# Shaping an antibody Fv against ComFB

The target is the competence protein ComFB from Spirochaetota: MDVEKNYDLSFLVSDTERMVLEELGRRLDDEIADGLCDCQDCVLDIAALALNRLKPRYHASLMGTLYAHAAEEGEYAESVRQAVAVAISKVKNNPAHS

The starting binder is an antibody Fv: VH: QITLKESGPTLVKPTQTLTLTCSFSGFDPNPPDSLVGWIRQPPGKALEWLALIIGNGGYIHTTSLKTRLTISKDTSKNQVVLTMTNMDPVDTATYYCARITANEKTHSLTFSIWGQGTTVTVSS VL: ELVLTQPPSVSAAPGQKVTISCSGSSSKVEKRVISWYQQLPGTAPKLLIYDNNKRPSGIPDRFSGSKSGTSATLGITGLQTGDEADYYCGTLDLSTVEIVFGGGTELTVL

Modelled complex:
Amino acid sequence: MDVEKNYDLSFLVSDTERMVLEELGRRLDDEIADGLCDCQDCVLDIAALALNRLKPRYHASLMGTLYAHAAEEGEYAESVRQAVAVAISKVKNNPAHS
Amino acid sequence: QITLKESGPTLVKPTQTLTLTCSFSGFDPNPPDSLVGWIRQPPGKALEWLALIIGNGGYIHTTSLKTRLTISKDTSKNQVVLTMTNMDPVDTATYYCARITANEKTHSLTFSIWGQGTTVTVSS
Amino acid sequence: ELVLTQPPSVSAAPGQKVTISCSGSSSKVEKRVISWYQQLPGTAPKLLIYDNNKRPSGIPDRFSGSKSGTSATLGITGLQTGDEADYYCGTLDLSTVEIVFGGGTELTVL
Repeated sequence: MDVEKNYDLSFLVSDTERMVLEELGRRLDDEIADGLCDCQDCVLDIAALALNRLKPRYHASLMGTLYAHAAEEGEYAESVRQAVAVAISKVKNNPAHS
Repeated sequence: QITLKESGPTLVKPTQTLTLTCSFSGFDPNPPDSLVGWIRQPPGKALEWLALIIGNGGYIHTTSLKTRLTISKDTSKNQVVLTMTNMDPVDTATYYCARITANEKTHSLTFSIWGQGTTVTVSS
Repeated sequence: ELVLTQPPSVSAAPGQKVTISCSGSSSKVEKRVISWYQQLPGTAPKLLIYDNNKRPSGIPDRFSGSKSGTSATLGITGLQTGDEADYYCGTLDLSTVEIVFGGGTELTVL
């Protein structure tokens, strides 16, 4: 069975992905000014490295997605910030494009 | 019958904090029927979503205003309160509260019933 | 950022049909359902259409909605002078949890 043809996978929402991309967005301008490469390969490598350090959080219901978004403070949000910071440092020291 | 009504000041000075109250009736104040949202409309301009509150008191707001907005709920009074800090003349608008209907089948949110709106002017 | 684009204005004569478009800036809109709101002069918006093509109770069937790909359409037949209003489309960007409105369309009945 082809799952993508038979089911709407846009309803499968990753909190972790959204939070990583939001945190990266908050930091990118300053980090680029401080020497981080802004190419697609480097930015995607940062996102992937950060995502792979975090326990996944997925939701398939609308209310689950809303409650998760409303609960973004605390220990998980801090672990997201730290995972993004570590990923930026790693890519600064070892750029993906080269 | 579901009704919502906005109340609060009509004139605010720049840098002041705006507090608006949405008084509602005719729907269950407990989850899942407790979704209420705030929308604003500057004079002659489009609708802009601000925030929504969910049944447990958690809330979601538009990213551009997240540091300025707080929303809270008092189910004993059937009220939702929006607070917006550091008001500026660009925040002059009609502010609406509305009931939000969630549909799990389509993963959609719709503003099913609107209050009449309250016009807030931000001027010295 | 997801943007919904509407024509600024449309017009038609009484008794005629008009359509109002709502185009999404992103393929994200392909899987989203669209709502439509009517705002009569000096009044609050009112829900006209939800889930692309459904009417809430009290909305006459001369109002209709459809969606294809990233574009949605509000149709109004049998135009009346009382239909002069601003019309807004709206949706939820589920990936960012942002509610988005179109820029609005002013309908004039001439």

The site is largely helical. Target L62, M63, L66, Y67, H69 and A70 offer a mostly nonpolar surface to the heavy-chain loops, while the light chain reaches target D8, S10, F11, V13 and H69. Numbering is sequential along each chain.

Nothing here is measured experimentally; structures and binding effects are computational predictions. Each mutant is built from and compared with the reference, the best design so far, and its swaps carry forward only if it becomes the new reference.

## 1. Heavy-chain I54R, light-chain L94Y

Following these swaps, the binder is predicted to bind far more weakly. In the reference, heavy-chain I54 in CDR-H2 lies against target Y67, and light-chain L94 in CDR-L3 against target F11 and V13. The mutant has no reliable placement, but charge or bulk may disturb these nonpolar contacts.

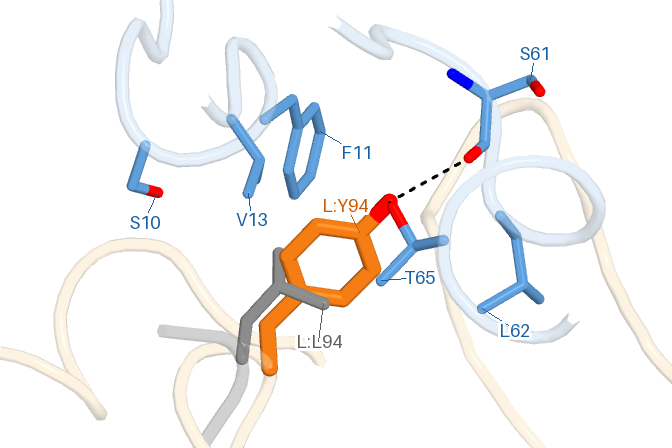
Light-chain L94Y near target F11 and V13, with the old side chain gray, the new one orange and target residues blue. Here and below, any dashes link polar atoms that lie close in one sampled model; the discussion ignores those that don't recur across predictions.

## 2. Heavy-chain I60F, light-chain R32K

The binder is altered in CDR-H2 and CDR-L1, and its predicted grip loosens greatly. Heavy-chain I60 nestles against target L66, H69 and A70, whereas light-chain R32 only grazes target F11. The new contacts are uncertain; a rigid ring may not fit where isoleucine does.

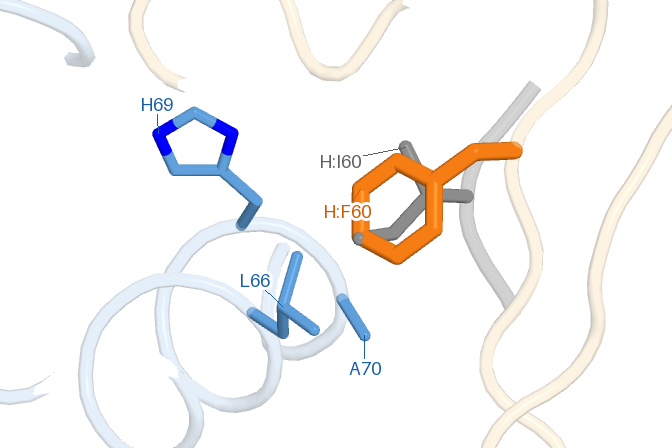
Heavy-chain I60F beside target L66, H69 and A70.

## 3. Heavy-chain H107F, light-chain K31Y

Bearing these swaps, the binder is expected to bind much less strongly. Heavy-chain H107 in CDR-H3 contacts target F11, S61 and L62 and hydrogen-bonds to the A60 backbone; light-chain K31 meets target D8 and S10. The mutant's pose is unresolved, but phenylalanine cannot make that bond, and tyrosine removes a positive charge beside an aspartate.

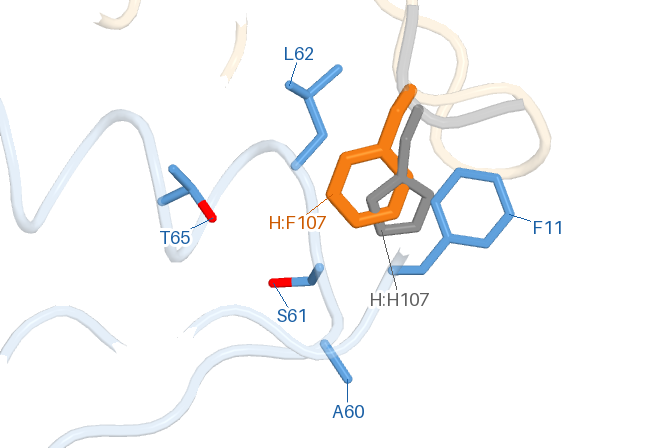
Heavy-chain H107F among target F11, A60, S61 and L62.

## 4. Heavy-chain A102Y, light-chain T96D

Following this pair, predicted binding is far weaker. Heavy-chain A102 brushes target L62 and M63, and light-chain T96 brushes target R18 and H69. With no dependable model of the mutant complex, these faint contacts leave the loss unexplained.

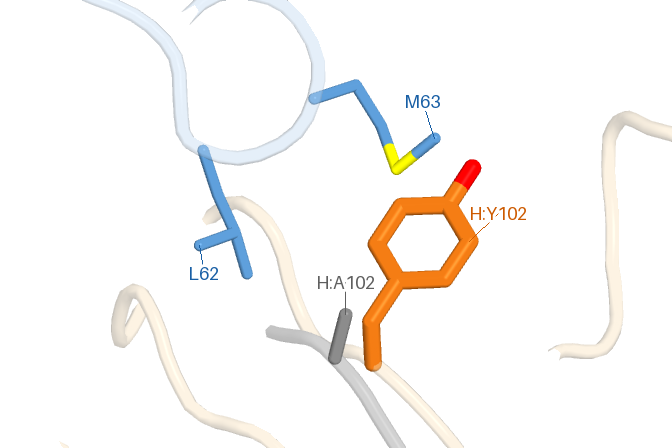
Heavy-chain A102Y near target L62 and M63.

## 5. Heavy-chain I54F and H107L

Two heavy-chain loops are altered, and the computed grip slackens sharply. The original residues rest on target Y67 and around target S61, respectively; where their replacements sit is unclear. Leucine cannot supply the hydrogen bond to target A60, though the bulkier phenylalanine may also cost something.

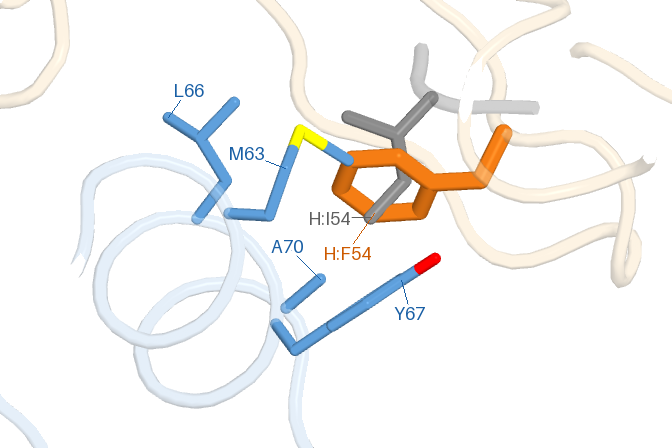
Heavy-chain I54F with target M63, L66, Y67 and A70.

## 6. Heavy-chain L109F, light-chain L92H

Carrying these swaps, the binder has much lower predicted affinity. Heavy-chain L109 presses against target L62 and L66, and light-chain L92 skims target L62. No trustworthy pose emerges, but this leucine cluster may accommodate rings poorly.

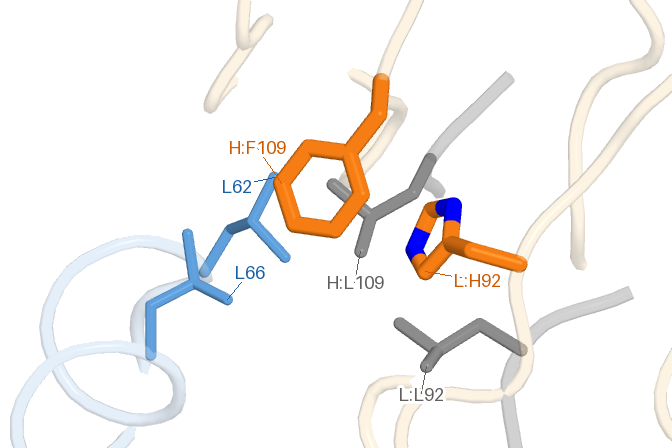
Heavy-chain L109F and light-chain L92H beside target L62 and L66.

## 7. Heavy-chain I60M and T106A

After these swaps, modelled binding is far weaker. Heavy-chain T106 hardly reaches target F11, while heavy-chain I60 sits against target L66, H69 and A70. Flexible methionine may replace a branched side chain poorly, although the mutant's contacts are unknown and neither swap is isolated.

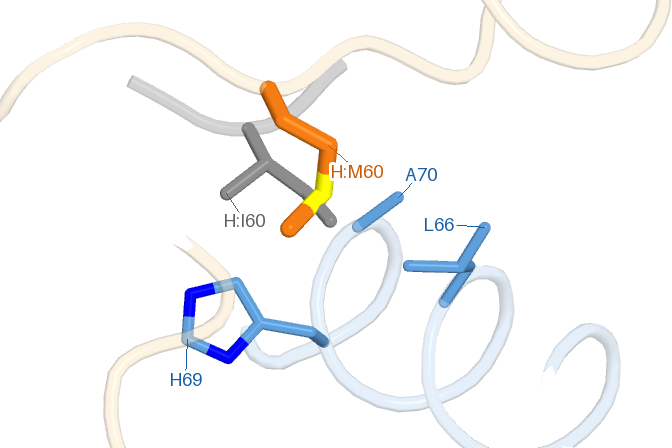
Heavy-chain I60M near target L66, H69 and A70.

## 8. Heavy-chain H107S, light-chain L92I

The binder is altered in both CDR3 loops, and its expected grip is much looser. Both original residues adjoin target L62, the light-chain leucine only marginally. The mutant cannot be placed reliably; serine is plausibly too short to reproduce histidine's packing and hydrogen bond.

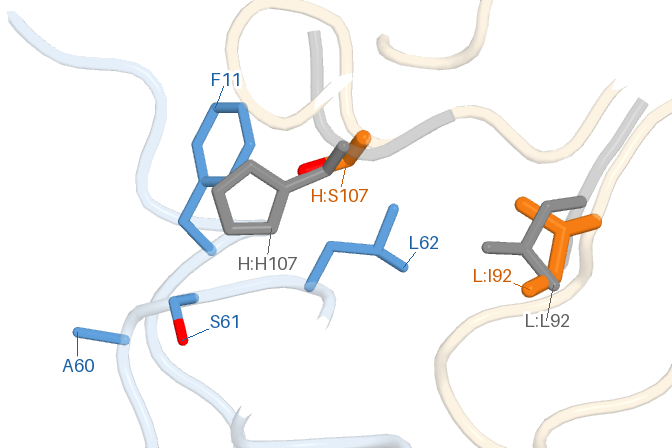
Heavy-chain H107S and light-chain L92I with target F11, A60, S61 and L62.

## 9. Heavy-chain L35Y, light-chain T96W

Bearing these swaps, the binder is predicted to bind more strongly, and it becomes the reference. In CDR-H1, heavy-chain L35 only grazes target M63 and L66, whereas tyrosine settles against L66. Light-chain T96 scarcely meets target R18 and H69, whereas tryptophan lies across R18, L21 and E22.

Both swaps turn marginal contact into packing. A broad indole can cover a leucine and the aliphatic stems of charged residues, which probably helps, but the credit belongs to the pair.

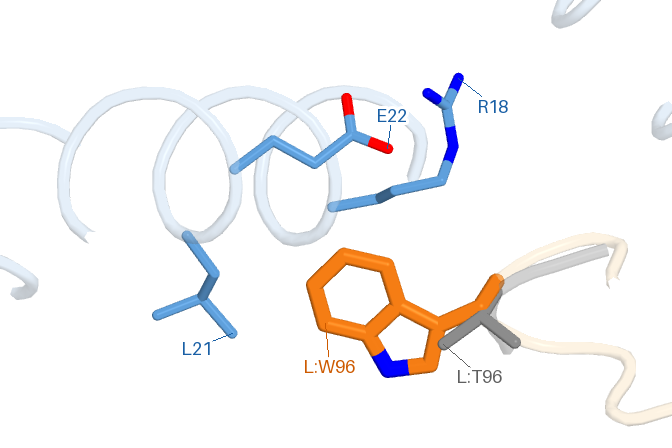
Light-chain T96W beside target R18, L21 and E22.

## 10. Light-chain L94N and V97T

Following these swaps, computed binding is far weaker than in the new reference. Light-chain L94 covers target F11 and V13, and light-chain V97 leans on target H69. The new geometry is uncertain, but both swaps add polarity at similar size, suggesting that nonpolar character matters at one or both positions.

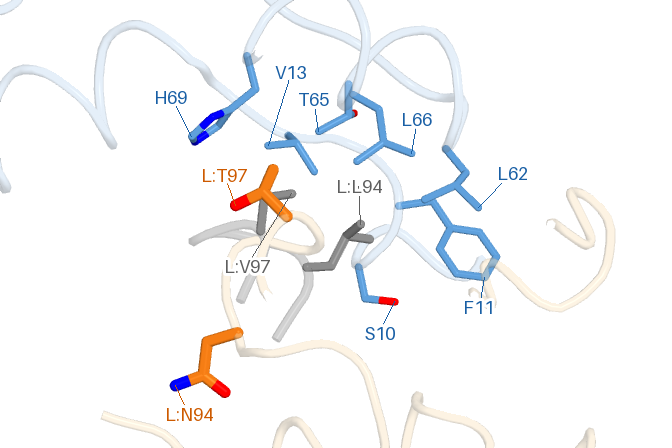
Light-chain L94N and V97T with target F11, V13 and H69.

## 11. Heavy-chain E104S, light-chain R32S

The binder takes two serines, and its predicted grip loosens greatly. Heavy-chain E104 hydrogen-bonds to the backbone of target L62 and M63 and rests against L62; light-chain R32 merely brushes target F11. Neither serine keeps a stable contact, although light-chain L94 gains one with target T65. A carboxylate is well suited to backbone NH groups, so losing those bonds is the likelier cause.

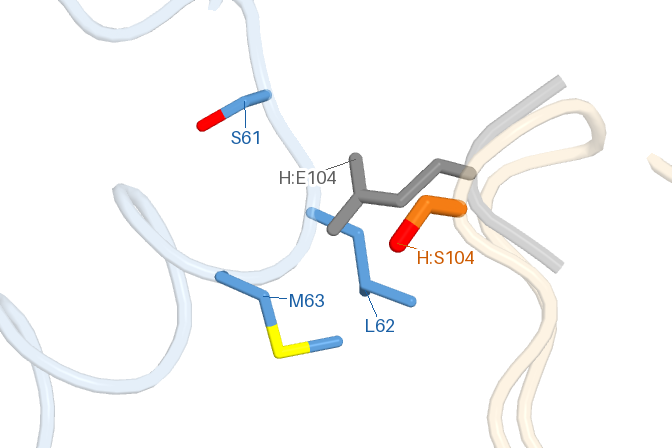
Heavy-chain E104S near target S61, L62 and M63.

## 12. Heavy-chain I60L and E104A

With these swaps, the binder is expected to bind much less strongly. Alanine cannot replace glutamate's bonds to the backbone of target L62 and M63, and leucine moves the branch point facing target L66, H69 and A70. Either could matter, and the mutant's pose is unresolved.

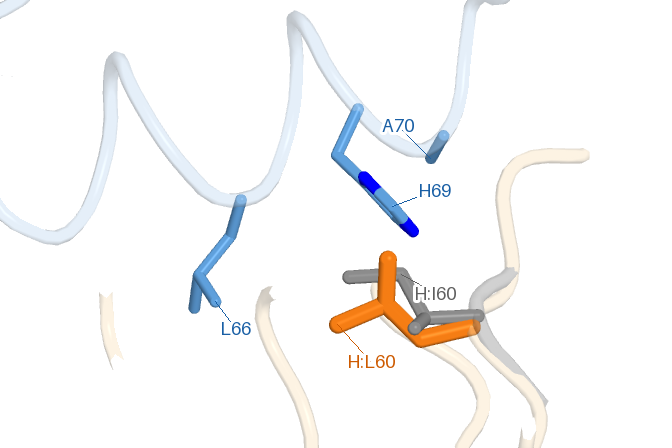
Heavy-chain I60L beside target L66, H69 and A70.

## 13. Heavy-chain H107I, light-chain L94I

Following this pair, predicted affinity falls steeply. Both original residues touch target F11, with histidine also reaching S61 and L62, and leucine V13. The new contacts cannot be established, but isoleucine's branching close to the backbone may fit this patch poorly.

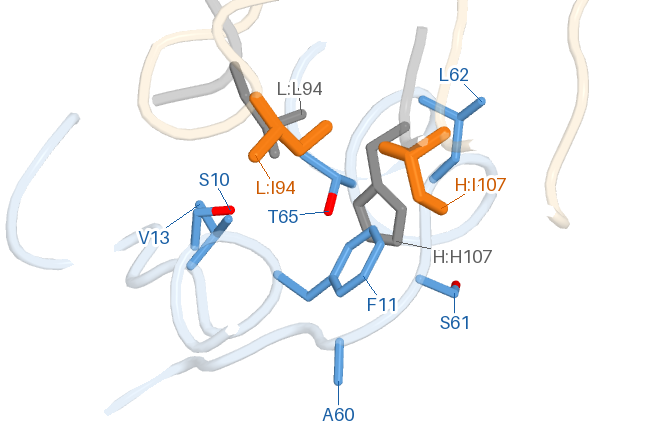
Light-chain L94I and heavy-chain H107I around target F11, V13, S61 and L62.

## 14. Heavy-chain I54L, light-chain S95Y

The binder is altered in CDR-H2 and CDR-L3, and its predicted grip tightens, making this mutant the reference. Light-chain S95 only skims target V13 and R18. Tyrosine lies against target E17 and R18 and hydrogen-bonds to E17, with further bonds to R18 involving the backbone of each residue. At heavy-chain position 54, packing shifts from target Y67 and A70 to L66 and Y67.

Elsewhere, heavy-chain H107 gains a bond to the target L62 backbone, while heavy-chain P32, heavy-chain Y35 and light-chain K31 lose packing with target M63, L66 and S10, respectively. Tyrosine's ring and hydroxyl plausibly suit the charged helix, but neither swap is tested alone.

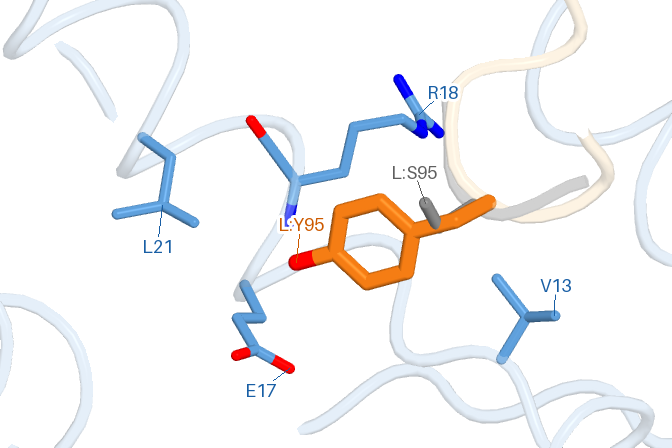
Light-chain S95Y with target V13, E17, R18 and L21.

## 15. Heavy-chain G55F, light-chain W96H

Bearing these swaps, the binder is modelled to bind less strongly. Heavy-chain position 55 keeps its backbone hydrogen bond to target Y67. Light-chain H96, however, only grazes target R18 and H69, where tryptophan covers R18, L21 and E22. That lost coverage probably contributes.

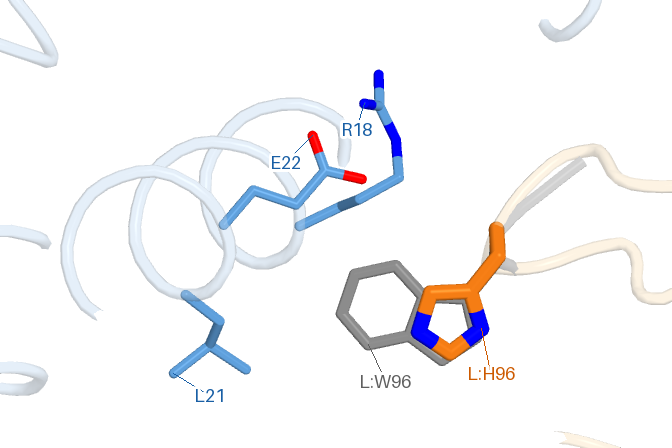
Light-chain W96H near target R18, L21 and E22.

## 16. Heavy-chain G55S and L109N

Following these swaps, predicted binding is weaker. Heavy-chain S55 loses glycine's backbone bond to target Y67, and heavy-chain N109 trades leucine's packing against target L66 for faint contact with L62 and L66. Light-chain Y95 also loses its bond to the target R18 backbone, although light-chain K31 regains target S10. A polar amide seems a poor partner for leucines.

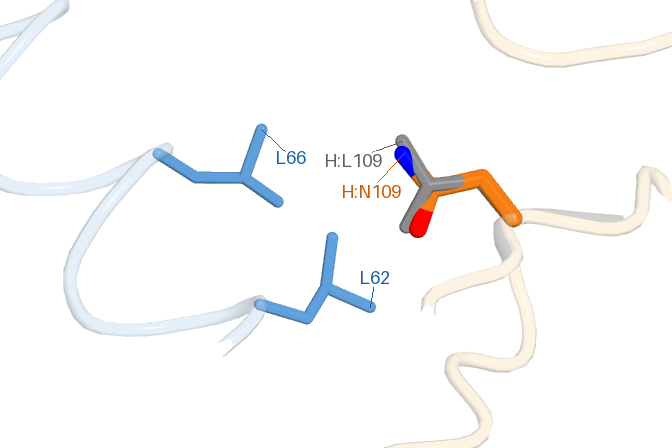
Heavy-chain L109N beside target L62 and L66.

## 17. Heavy-chain E104H and L109W

The binder is altered twice in CDR-H3, and its computed grip is far looser. In the reference, glutamate bonds to the backbone of target L62 and M63, and leucine meets target L66. The mutant has no convincing placement; losing the carboxylate, crowding by tryptophan, or both may be responsible.

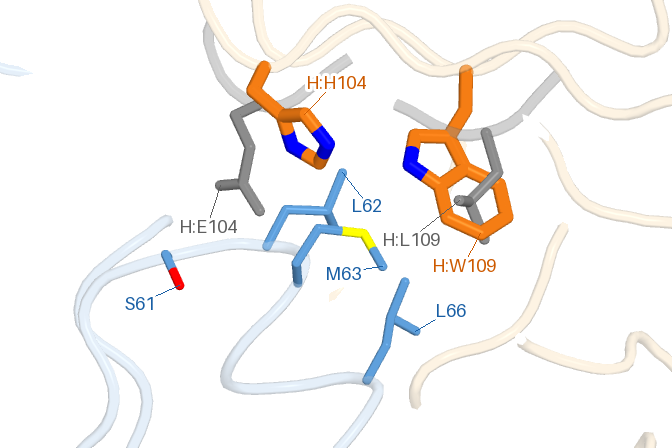
Heavy-chain E104H and L109W with target S61, L62, M63 and L66.

## The final design and what ComFB wants

The best design is mutant 14, carrying heavy-chain L35Y and I54L with light-chain S95Y and T96W: VH: QITLKESGPTLVKPTQTLTLTCSFSGFDPNPPDSYVGWIRQPPGKALEWLALILGNGGYIHTTSLKTRLTISKDTSKNQVVLTMTNMDPVDTATYYCARITANEKTHSLTFSIWGQGTTVTVSS VL: ELVLTQPPSVSAAPGQKVTISCSGSSSKVEKRVISWYQQLPGTAPKLLIYDNNKRPSGIPDRFSGSKSGTSATLGITGLQTGDEADYYCGTLDLYWVEIVFGGGTELTVL

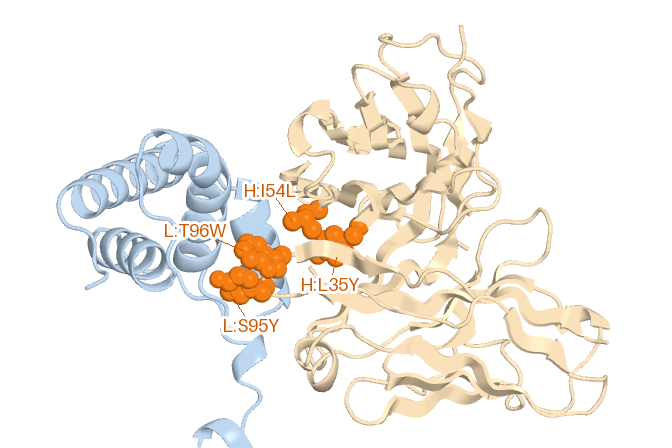
The final complex, with the target pale blue, the binder pale orange and side chains that differ from the start as orange spheres.

Its predicted binding is far stronger than that of the starting design, though confidence in the modelled interface is moderate. Because every mutant pairs two swaps, preferences at single positions remain inferences.

The predictions favor large aromatics where CDR-L3 meets the target helix from E17 to E22: light-chain Y95 for packing and hydrogen bonds, and W96 for coverage. On the nonpolar surfaces they favor aliphatic residues, with heavy-chain L54, I60 and L109 around target L66 and light-chain L94 on target F11 and V13. Light-chain V97 rests on target H69, and heavy-chain Y35 ends up against target M63. Heavy-chain E104 and H107 provide hydrogen bonds to the target backbone at A60, L62 and M63.

The predictions argue against replacing those two polar anchors, or adding rings or polarity at the established aliphatic contacts. They favor keeping that core and building up marginal contacts, particularly those facing the helix around target R18.